Mutating a minibinder against twitching motility protein PilT

The starting design is an 86-residue minibinder that lays its beta strands across a helix of its target, twitching motility protein PilT from Eubacteriales, while its loops reach the surrounding surface. All structures and outcomes here are computed rather than measured, with each change in binding reflecting how a model rates the predicted interface.

Target sequence: MIQLIYATKGSGKTKRLIDMANEELSTTKGDVVFIDDDKRYMYDVKHQIRFVDVKDYKIDSCDALYGLLCGMVAQNFDIQAIFIDAFLKIIGKEVSEIEAYMGKIEELSQKNQFKAVIIISADPEGAPEFLKKYII

Starting binder sequence: QAIRPTRLRKVRTLNGGLWKIHARYWGPSRDEPPGERPGVIVIVQLSDDTYLLLFFDADRRLAAAVEISRATAERILDYARREAAQ

The two are predicted to dock like this:
């Protein structure tokens, strides 16, 4: 299952994502992953959450991020949720360019039974039609 | 650098293959006892010529990620296959 937090900058998206990640850990025995492009929020998530700063590893493309997700779920069958901040910045894409990539993540999520919660920083009034089904 | 592959498993992805390498020693040296749980190395194909080498520690946290060539991925996989067969 994919869920998008699709809102403008300054709307509290990152706080909402962090709160969701911490609550997910409190309500489940499964593992939680949090992916960001710096360490600013590393101490705001509970220490049991597997925090990944992608800048440490030069993960900066669709293929590299997809490969990372594949690797995580291939070696950890207890992952229940993956939270991704700064998604478009990490992959270096505009929101109009990600339709095929969202399909790949959805297939991975369904096959490995995890939830992906992703931030997109943009005006929700301009959201492409293919994303509207994911917006929460 | 003390890695002793014990099992190799291939999984198909949308970009190609993924190889999971189970190993016993993921410590700072070969002479140290392994941790409570051995680490896992994953190689993921990103494209025809580009692979991602992932290291996960005993707590299943990402410890390292390195982009590698096809030739390097093949050498690592050949080594892991030989060690796991023994």
């Amino acid at each position: 299952m994919i869920q998008l937090i699709y809102a403008t900058k300054g709307s509290g998206k990152t706080k909402r994502l962090i709160d969701m990640a911490n609550e997910e850990l409190s309500t489940t025995k499964g593992d939680v992953v949090f992916i960001d492009d710096d360490k600013r929020y590393m101490y705001d998530v509970k220490h049991q959450i597997r925090f990944v700063d992608v800048k440490d590893y030069k993960i900066d493309s669709c293929d590299a991020l997809y490969g990372l997700l594949c690797g995580m779920v291939a070696q950890n069958f207890d992952i229940q949720a993956i939270f991704i901040d700064a998604f478009l910045k990490i992959i270096g894409k505009e929101v109009s360019e990600i339709e095929a990539y969202m399909g790949k993540i959805e297939e991975l999520s369904q096959k490995n039974q995890f939830k992906a919660v992703i931030i997109i920083s943009a005006d929700p009034e301009g959201a492409p039609e293919f994303l509207k089904k994911y917006i929460i | 650098q003390a890695i002793r592959p014990t099992r190799l498993r291939k999984v198909r992805t949308l970009n190609g293959g993924l190889w999971k390498i189970h190993a016993r020693y993921w410590g700072p040296s070969r002479d140290e006892p392994p941790g409570e749980r051995p680490g896992v190395i994953v190689i993921v194909q990103l494209s025809d010529d580009t692979y991602l080498l992932l290291f996960f520690d005993a707590d299943r946290r990402l410890a390292a990620a390195v982009e590698i060539s096809r030739a390097t991925a093949e050498r690592i996989l050949d080594y892991a296959r030989r060690e796991a067969a023994q």

The binder's Leu18, Val44, Leu52, Leu54 and Phe56 cover the target helix around Gly67, Leu68, Gly71 and Ala74. Nearby, the binder loop from Asp59 to Leu62 meets target residues including Arg50 and Tyr57. Every mutation is in the binder, and each mutant is made from and compared with the incumbent, the best design so far.

1. What follows from Lys20Trp, Phe56Tyr and Arg61Ser, when the lysine touches target Ala74 and Gln75, the phenylalanine target Gly71, Met72 and Gln75, and the arginine target His47 and Arg50? The mutant ranks far worse. It cannot be placed reliably on the target, so its contacts are unknown and no single mutation can be blamed.

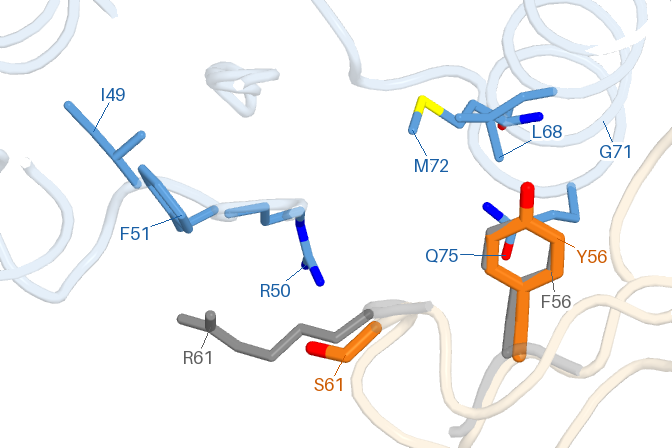
Phe56Tyr and Arg61Ser, with old side chains in gray, new ones in orange, and target residues including Arg50, Gly71 and Met72 in blue. These views use one predicted model apiece and draw its polar contacts as dashes; the text follows the consensus of the predictions, so the two can differ.

2. How does the design fare with Leu14Phe, Val40Ala and Phe56Leu, which replace residues lying against target Glu107, Gln75 and the Gly71 patch, respectively? It underperforms by a wide margin in silico. No dependable arrangement emerges, although smaller side chains at binder positions 40 and 56 might leave the helix poorly covered.

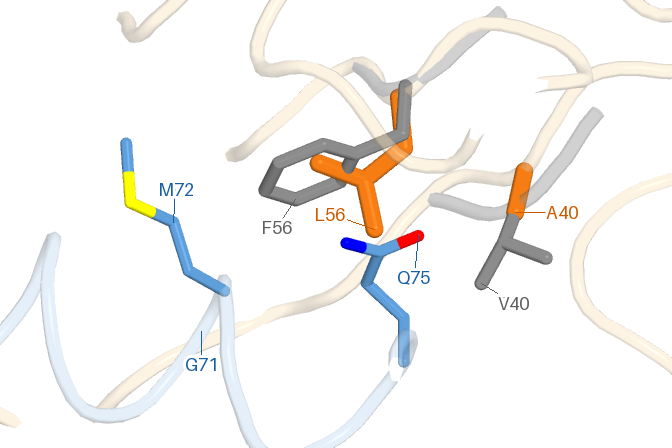
Phe56Leu and Val40Ala, laid onto the earlier design's pose, beside target Gly71, Met72 and Gln75.

3. Binder Leu46 touches target Asp63 and Ala64, binder Phe56 covers the Gly71 patch, and binder Arg60 forms salt bridges with target Asp31 and Asp78. What do Leu46Ser, Phe56Ile and Arg60Phe do together? Predicted binding is far weaker. The modelled complex is too uncertain to separate altered packing from lost charge.

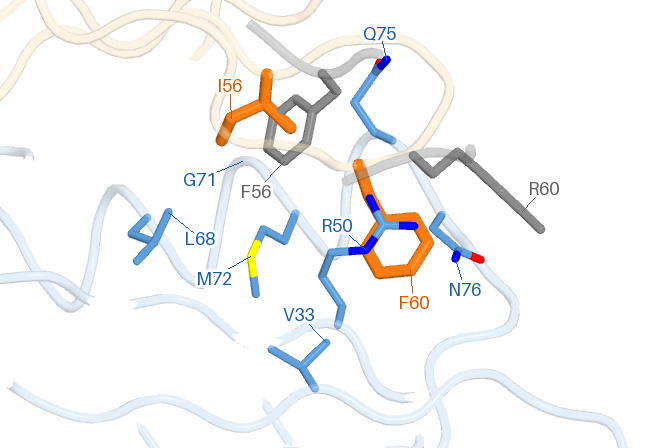
Arg60Phe and Phe56Ile near target Arg50, Met72, Gln75 and Asn76.

4. What if Phe56Gln alone replaces the ring resting on target Gly71, Met72 and Gln75? The calculation strongly disfavors it. Glutamine keeps only Gln75, and binder Arg60, Arg61 and Leu62 lose their packing against target Asn76, Arg50 and Leu68, respectively. Glycine leaves an open patch on a helix, and a broad nonpolar ring probably covers it while steadying the neighboring binder loop.

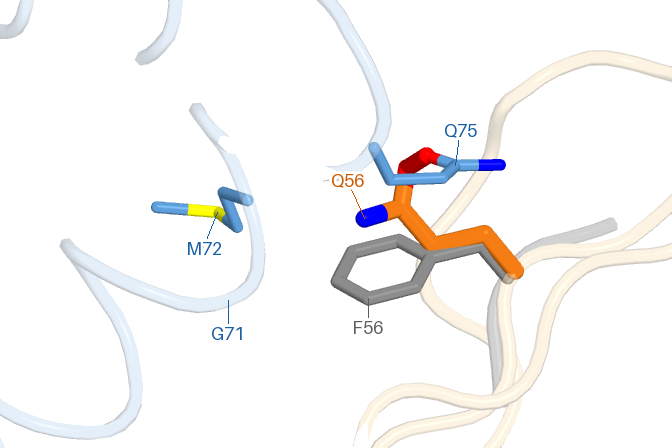
Phe56Gln beside target Gly71, Met72 and Gln75.

5. Binder Leu18 sits on the second strand against target Cys70 and Ala74. How does Leu18Phe compare? It ranks worse. The ring retains Ala74 but loses Cys70, suggesting that a rigid aromatic group fits this part of the helix less well than leucine, though both are hydrophobic.

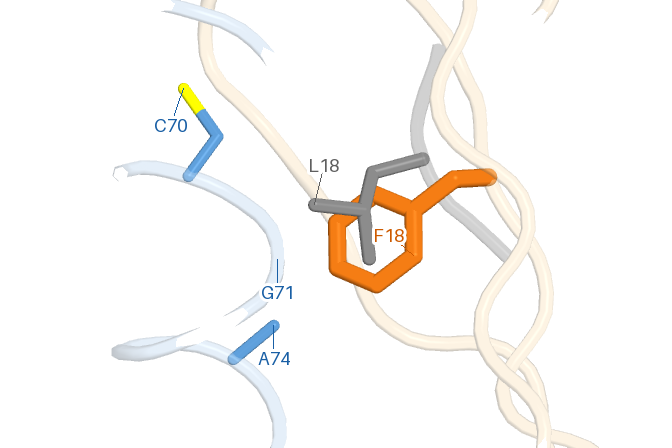
Leu18Phe beside target Cys70, Gly71 and Ala74.

6. The binder's Ala64, on the fifth strand, only grazes target Tyr57. What does Ala64Ser do? This mutant outperforms the starting design in silico and becomes the incumbent. Serine also just brushes Tyr57, while binder Leu52 gains contact with target Leu68. A subtle resettling of the sheet may be responsible, since the serine's own contacts do not explain the gain.

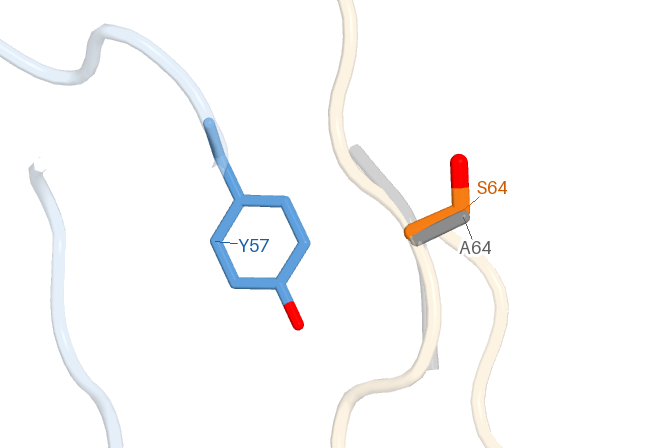
Ala64Ser near target Tyr57.

7. What is the effect of Leu46Phe, in a loop where leucine meets target Asp63 and Ala64? It is predicted to be harmful. Phenylalanine keeps only Asp63. Binder Val42 now reaches target Gly71, but binder Leu52 leaves target Leu68, and the incumbent's hydrogen bond from Asn15 to target Lys104 disappears. The larger ring may nudge the binder out of its seat.

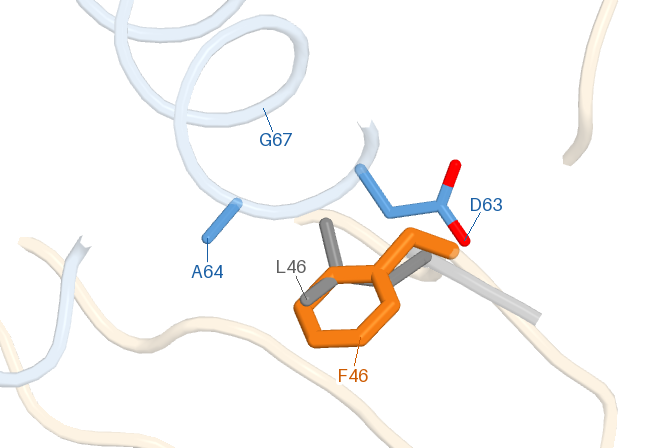
Leu46Phe beside target Asp63, Ala64 and Gly67.

8. How do Leu18Gly, Phe56Gln and Arg61Tyr fare, replacing side chains that rest on target Cys70 and Ala74, the Gly71 patch, and Arg50, respectively? The mutant ranks far worse, and the model finds no trustworthy placement for it. Phe56Gln was very damaging by itself and could be enough to account for this.

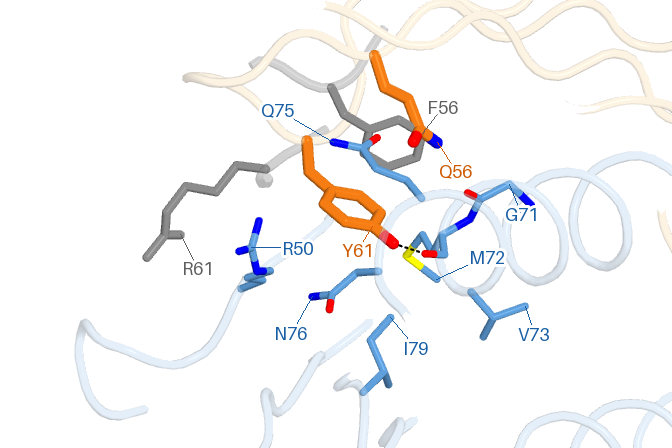
Arg61Tyr and Phe56Gln near target Arg50, Gly71, Met72 and Gln75.

9. Binder Asp48 lies in a loop without lasting contact with the target. Does Asp48Pro change the prediction? The ranking is about the same, and the incumbent stays. Proline makes no steady contact either, and binder Arg61 now lies near the similarly charged target Arg50. The loop apparently tolerates proline's restricted backbone.

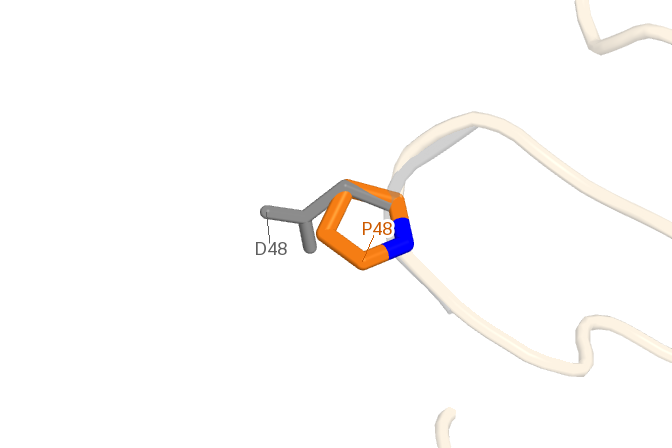
Asp48Pro, with no target residue close enough to be drawn.

10. In the incumbent, Leu14 touches target Tyr66 and Glu107, Leu18 touches target Cys70 and Ala74, and Arg60 pairs with target Asp31 and Asp78. What comes of Leu14Ser, Leu18Gly and Arg60Gln? Predicted binding is weaker. Serine hydrogen-bonds to Tyr66 and glutamine to the backbone of target Gln75, but glycine loses hold of the helix and the salt bridges vanish. The new hydrogen bonds seem not to repay those losses.

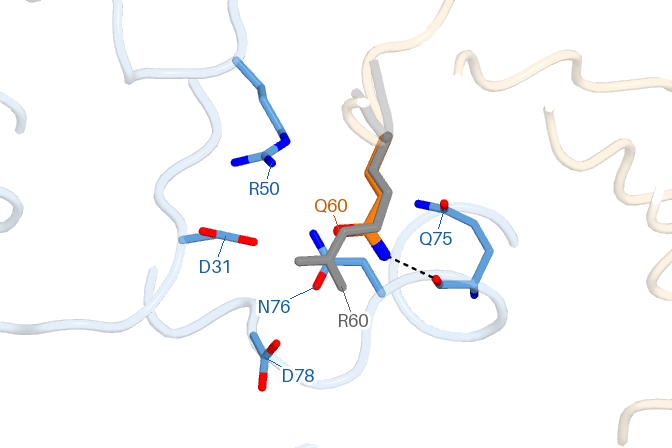
Arg60Gln among target Asp31, Arg50, Gln75, Asn76 and Asp78.

11. Binder Leu54 covers target Leu68 and Gly71, Arg60 pairs with the target aspartates, and Arg61 bonds to the backbone of target His47 and Ile49. Where do Leu54Tyr, Arg60Ile and Arg61Gln leave the design? It underperforms heavily in silico. The binder shifts, with tyrosine reaching target Ile59, Gly67, Leu68 and the backbone of Ala64. The new loop residues hardly meet the target, and binder Asn15 loses target Tyr66 and Lys104. Extra bulk in the center and lost loop anchoring could both contribute.

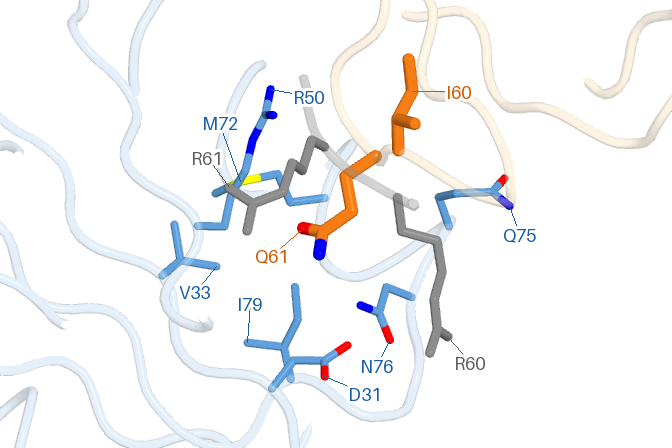
Arg60Ile and Arg61Gln near target Asp31, Arg50, Met72 and Asn76.

12. What happens with Leu14Ile, Leu46Gln and Arg61Tyr, whose original residues meet target Tyr66 and Glu107, Asp63 and Ala64, and His47, Ile49 and Arg50, respectively? The mutant is strongly disfavored by the calculation. The new residues keep only Tyr66, Asp63 and Arg50, and binder Leu52 parts from target Leu68. The resemblance to Leu46Phe suggests a role for position 46, though its share is not isolated.

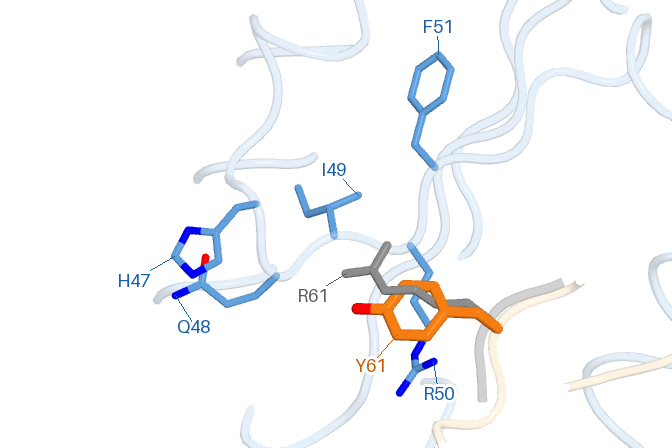
Arg61Tyr beside the target stretch from His47 to Phe51.

13. Binder Thr13 has no steady partner, Leu62 lies against target Tyr57 and Leu68, and Ala63 skims that tyrosine. How do Thr13Ile, Leu62Ile and Ala63Thr rank? They rank far worse. Ile62 trades target Leu68 for Val52 and adds a backbone hydrogen bond to Tyr57, while the other new residues gain nothing. Binder Leu14 loses target Glu107, and binder Asn15 loses target Tyr66 and Lys104. All the new side chains branch close to the backbone, which may disturb how the loops sit.

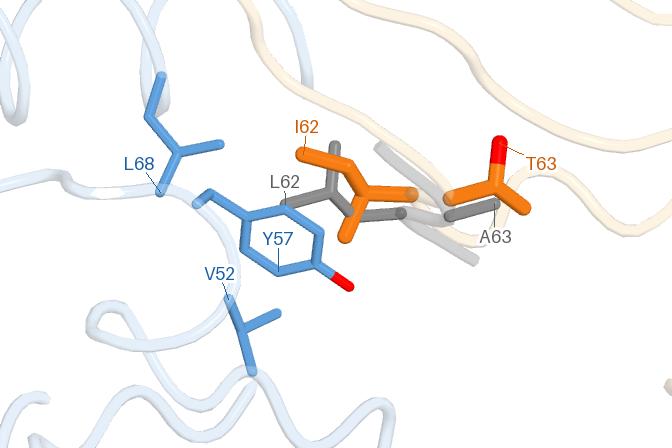
Leu62Ile and Ala63Thr near target Val52, Tyr57 and Leu68.

14. What do Leu18Ile, Lys20Tyr and Ala65Gly do, given that the leucine touches target Cys70 and Ala74, the lysine bonds to the Ala74 backbone, and the alanine rests on target Tyr57? Predicted binding is much weaker. Isoleucine keeps only Cys70, tyrosine touches only target Gln75, and glycine scarcely reaches Tyr57. Binder Asn15 again loses its partners. Uncovering Ala74 is one plausible cause among several.

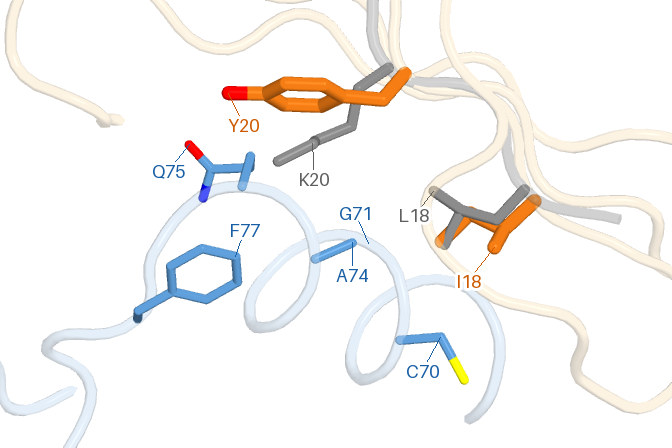
Lys20Tyr and Leu18Ile beside target Cys70, Ala74 and Gln75.

15. Binder Arg61 leans on target Arg50 and hydrogen-bonds to the backbone of target His47 and Ile49. What does Arg61Trp do alone? It is predicted to be harmless, ranking about level, and is not carried forward. Tryptophan gives up the hydrogen bonds but stays against Arg50. An aromatic face suits an arginine neighbor, which may offset the loss.

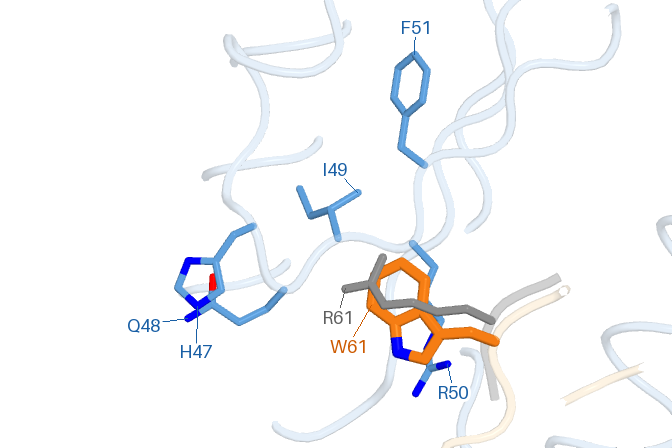
Arg61Trp beside target His47, Ile49 and Arg50.

16. What if Arg61Trp comes with Leu14Ala and Thr72Glu, where the arginine lies on target Arg50, the leucine on target Tyr66 and Glu107, and the threonine on the binder's helix without steady target contact? The calculation favors this mutant, and it becomes the incumbent. Tryptophan keeps Arg50, alanine keeps Tyr66, and glutamate finds no lasting partner. Binder Asn15 gains a hydrogen bond to target Asp63, perhaps because a smaller neighbor lets its loop settle. Arg61Trp was neutral alone, so the gain probably involves one or both of the other mutations.

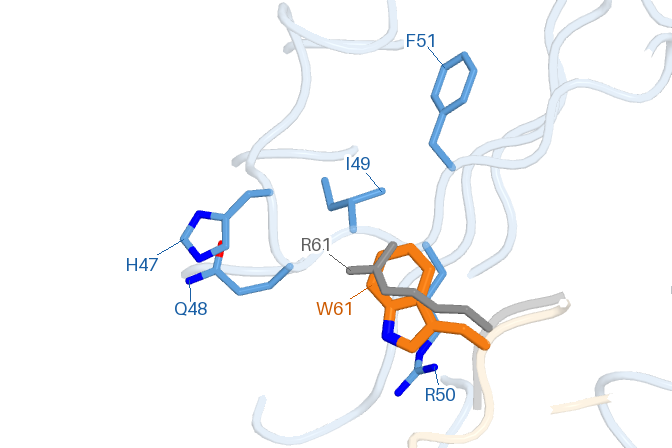
Arg61Trp with target residues His47 through Phe51.

17. Binder Pro34 has no steady target contact, Trp61 rests on target Arg50, and Ala63 brushes target Tyr57. How do Pro34Ala, Trp61Arg and Ala63Val compare? Predicted binding is essentially unchanged, so the incumbent remains. Arginine lies against Arg50 despite their like charges, alanine and valine add no contacts, and binder Leu62 loses target Val52. Arginine and tryptophan again appear about equally acceptable at position 61.

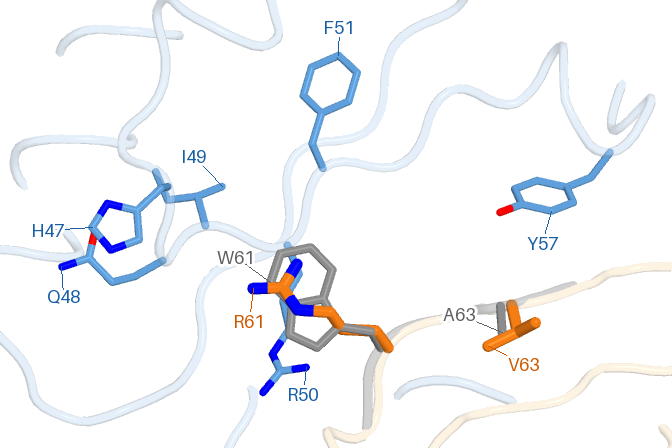
Trp61Arg and Ala63Val near target His47, Arg50 and Tyr57.

18. What results from Leu18Met, Arg60Gly and Ser64Phe, replacing the leucine on target Cys70 and Ala74, the arginine paired with target Asp31 and Asp78, and the serine skimming target Tyr57? The mutant underperforms in silico. Methionine preserves the leucine's contacts and phenylalanine stays marginal, but glycine retains only a backbone hydrogen bond to target Arg50. Binder Asn15 also loses target Asp63. The missing salt bridges are a likely cause, though Arg60 is never changed alone.

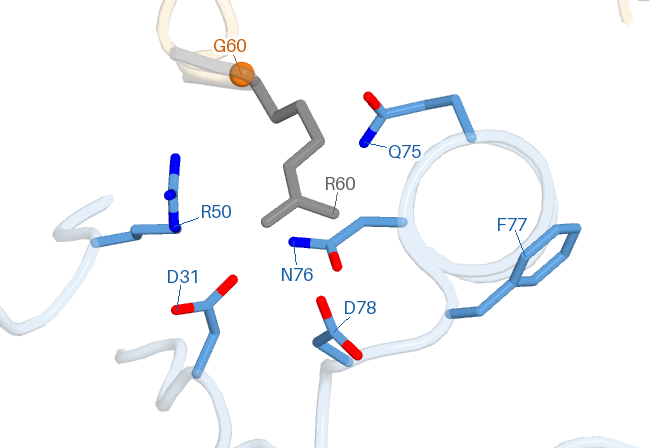
Arg60Gly among target Asp31, Arg50, Asn76 and Asp78.

The best design overall is mutant 16, which carries Leu14Ala, Arg61Trp, Ala64Ser and Thr72Glu. It ranks better than the starting design, and its interface is predicted with confidence.

Final binder sequence: QAIRPTRLRKVRTANGGLWKIHARYWGPSRDEPPGERPGVIVIVQLSDDTYLLLFFDADRWLASAVEISRAEAERILDYARREAAQ

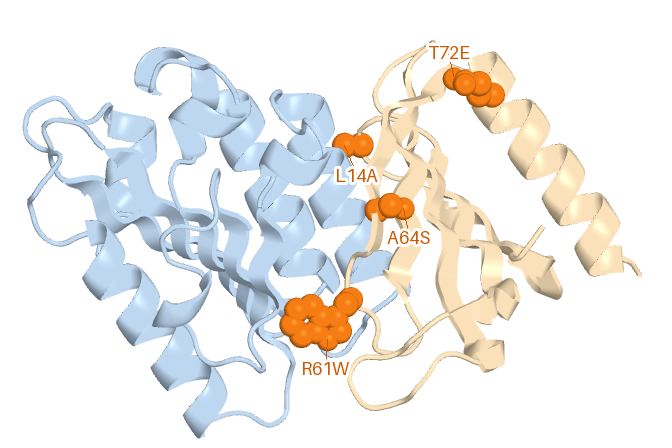
The final complex, with the target in pale blue, the binder in pale orange and side chains that differ from the start as orange spheres.

Against this target, the predictions favor a nonpolar sheet fitted closely over the helix from Gly67 to Gln75. Binder Phe56 has the clearest support: glutamine there is very harmful in the model, and mutants carrying tyrosine, leucine or isoleucine also rank far worse, though alongside other mutations. Leucine is preferred to phenylalanine at binder positions 18 and 46. Binder Val40, Val42, Val44, Leu52, Leu54, Leu62 and Ala65 complete the packing surface, although none is tested alone.

Around that core, the favored designs keep polar anchors: binder Arg60 for target Asp31 and Asp78, binder Lys20 for the backbone of target Ala74, and binder Asn15 for target Lys104 and, in the best design, Asp63. Serine is favored over alanine at binder position 64, position 14 accepts alanine, and position 61 takes arginine or tryptophan. The predictions argue against replacing Phe56, crowding the helix with aromatic rings in place of leucines, removing the charge at position 60, or pulling the binder's Asn15 loop away from the target.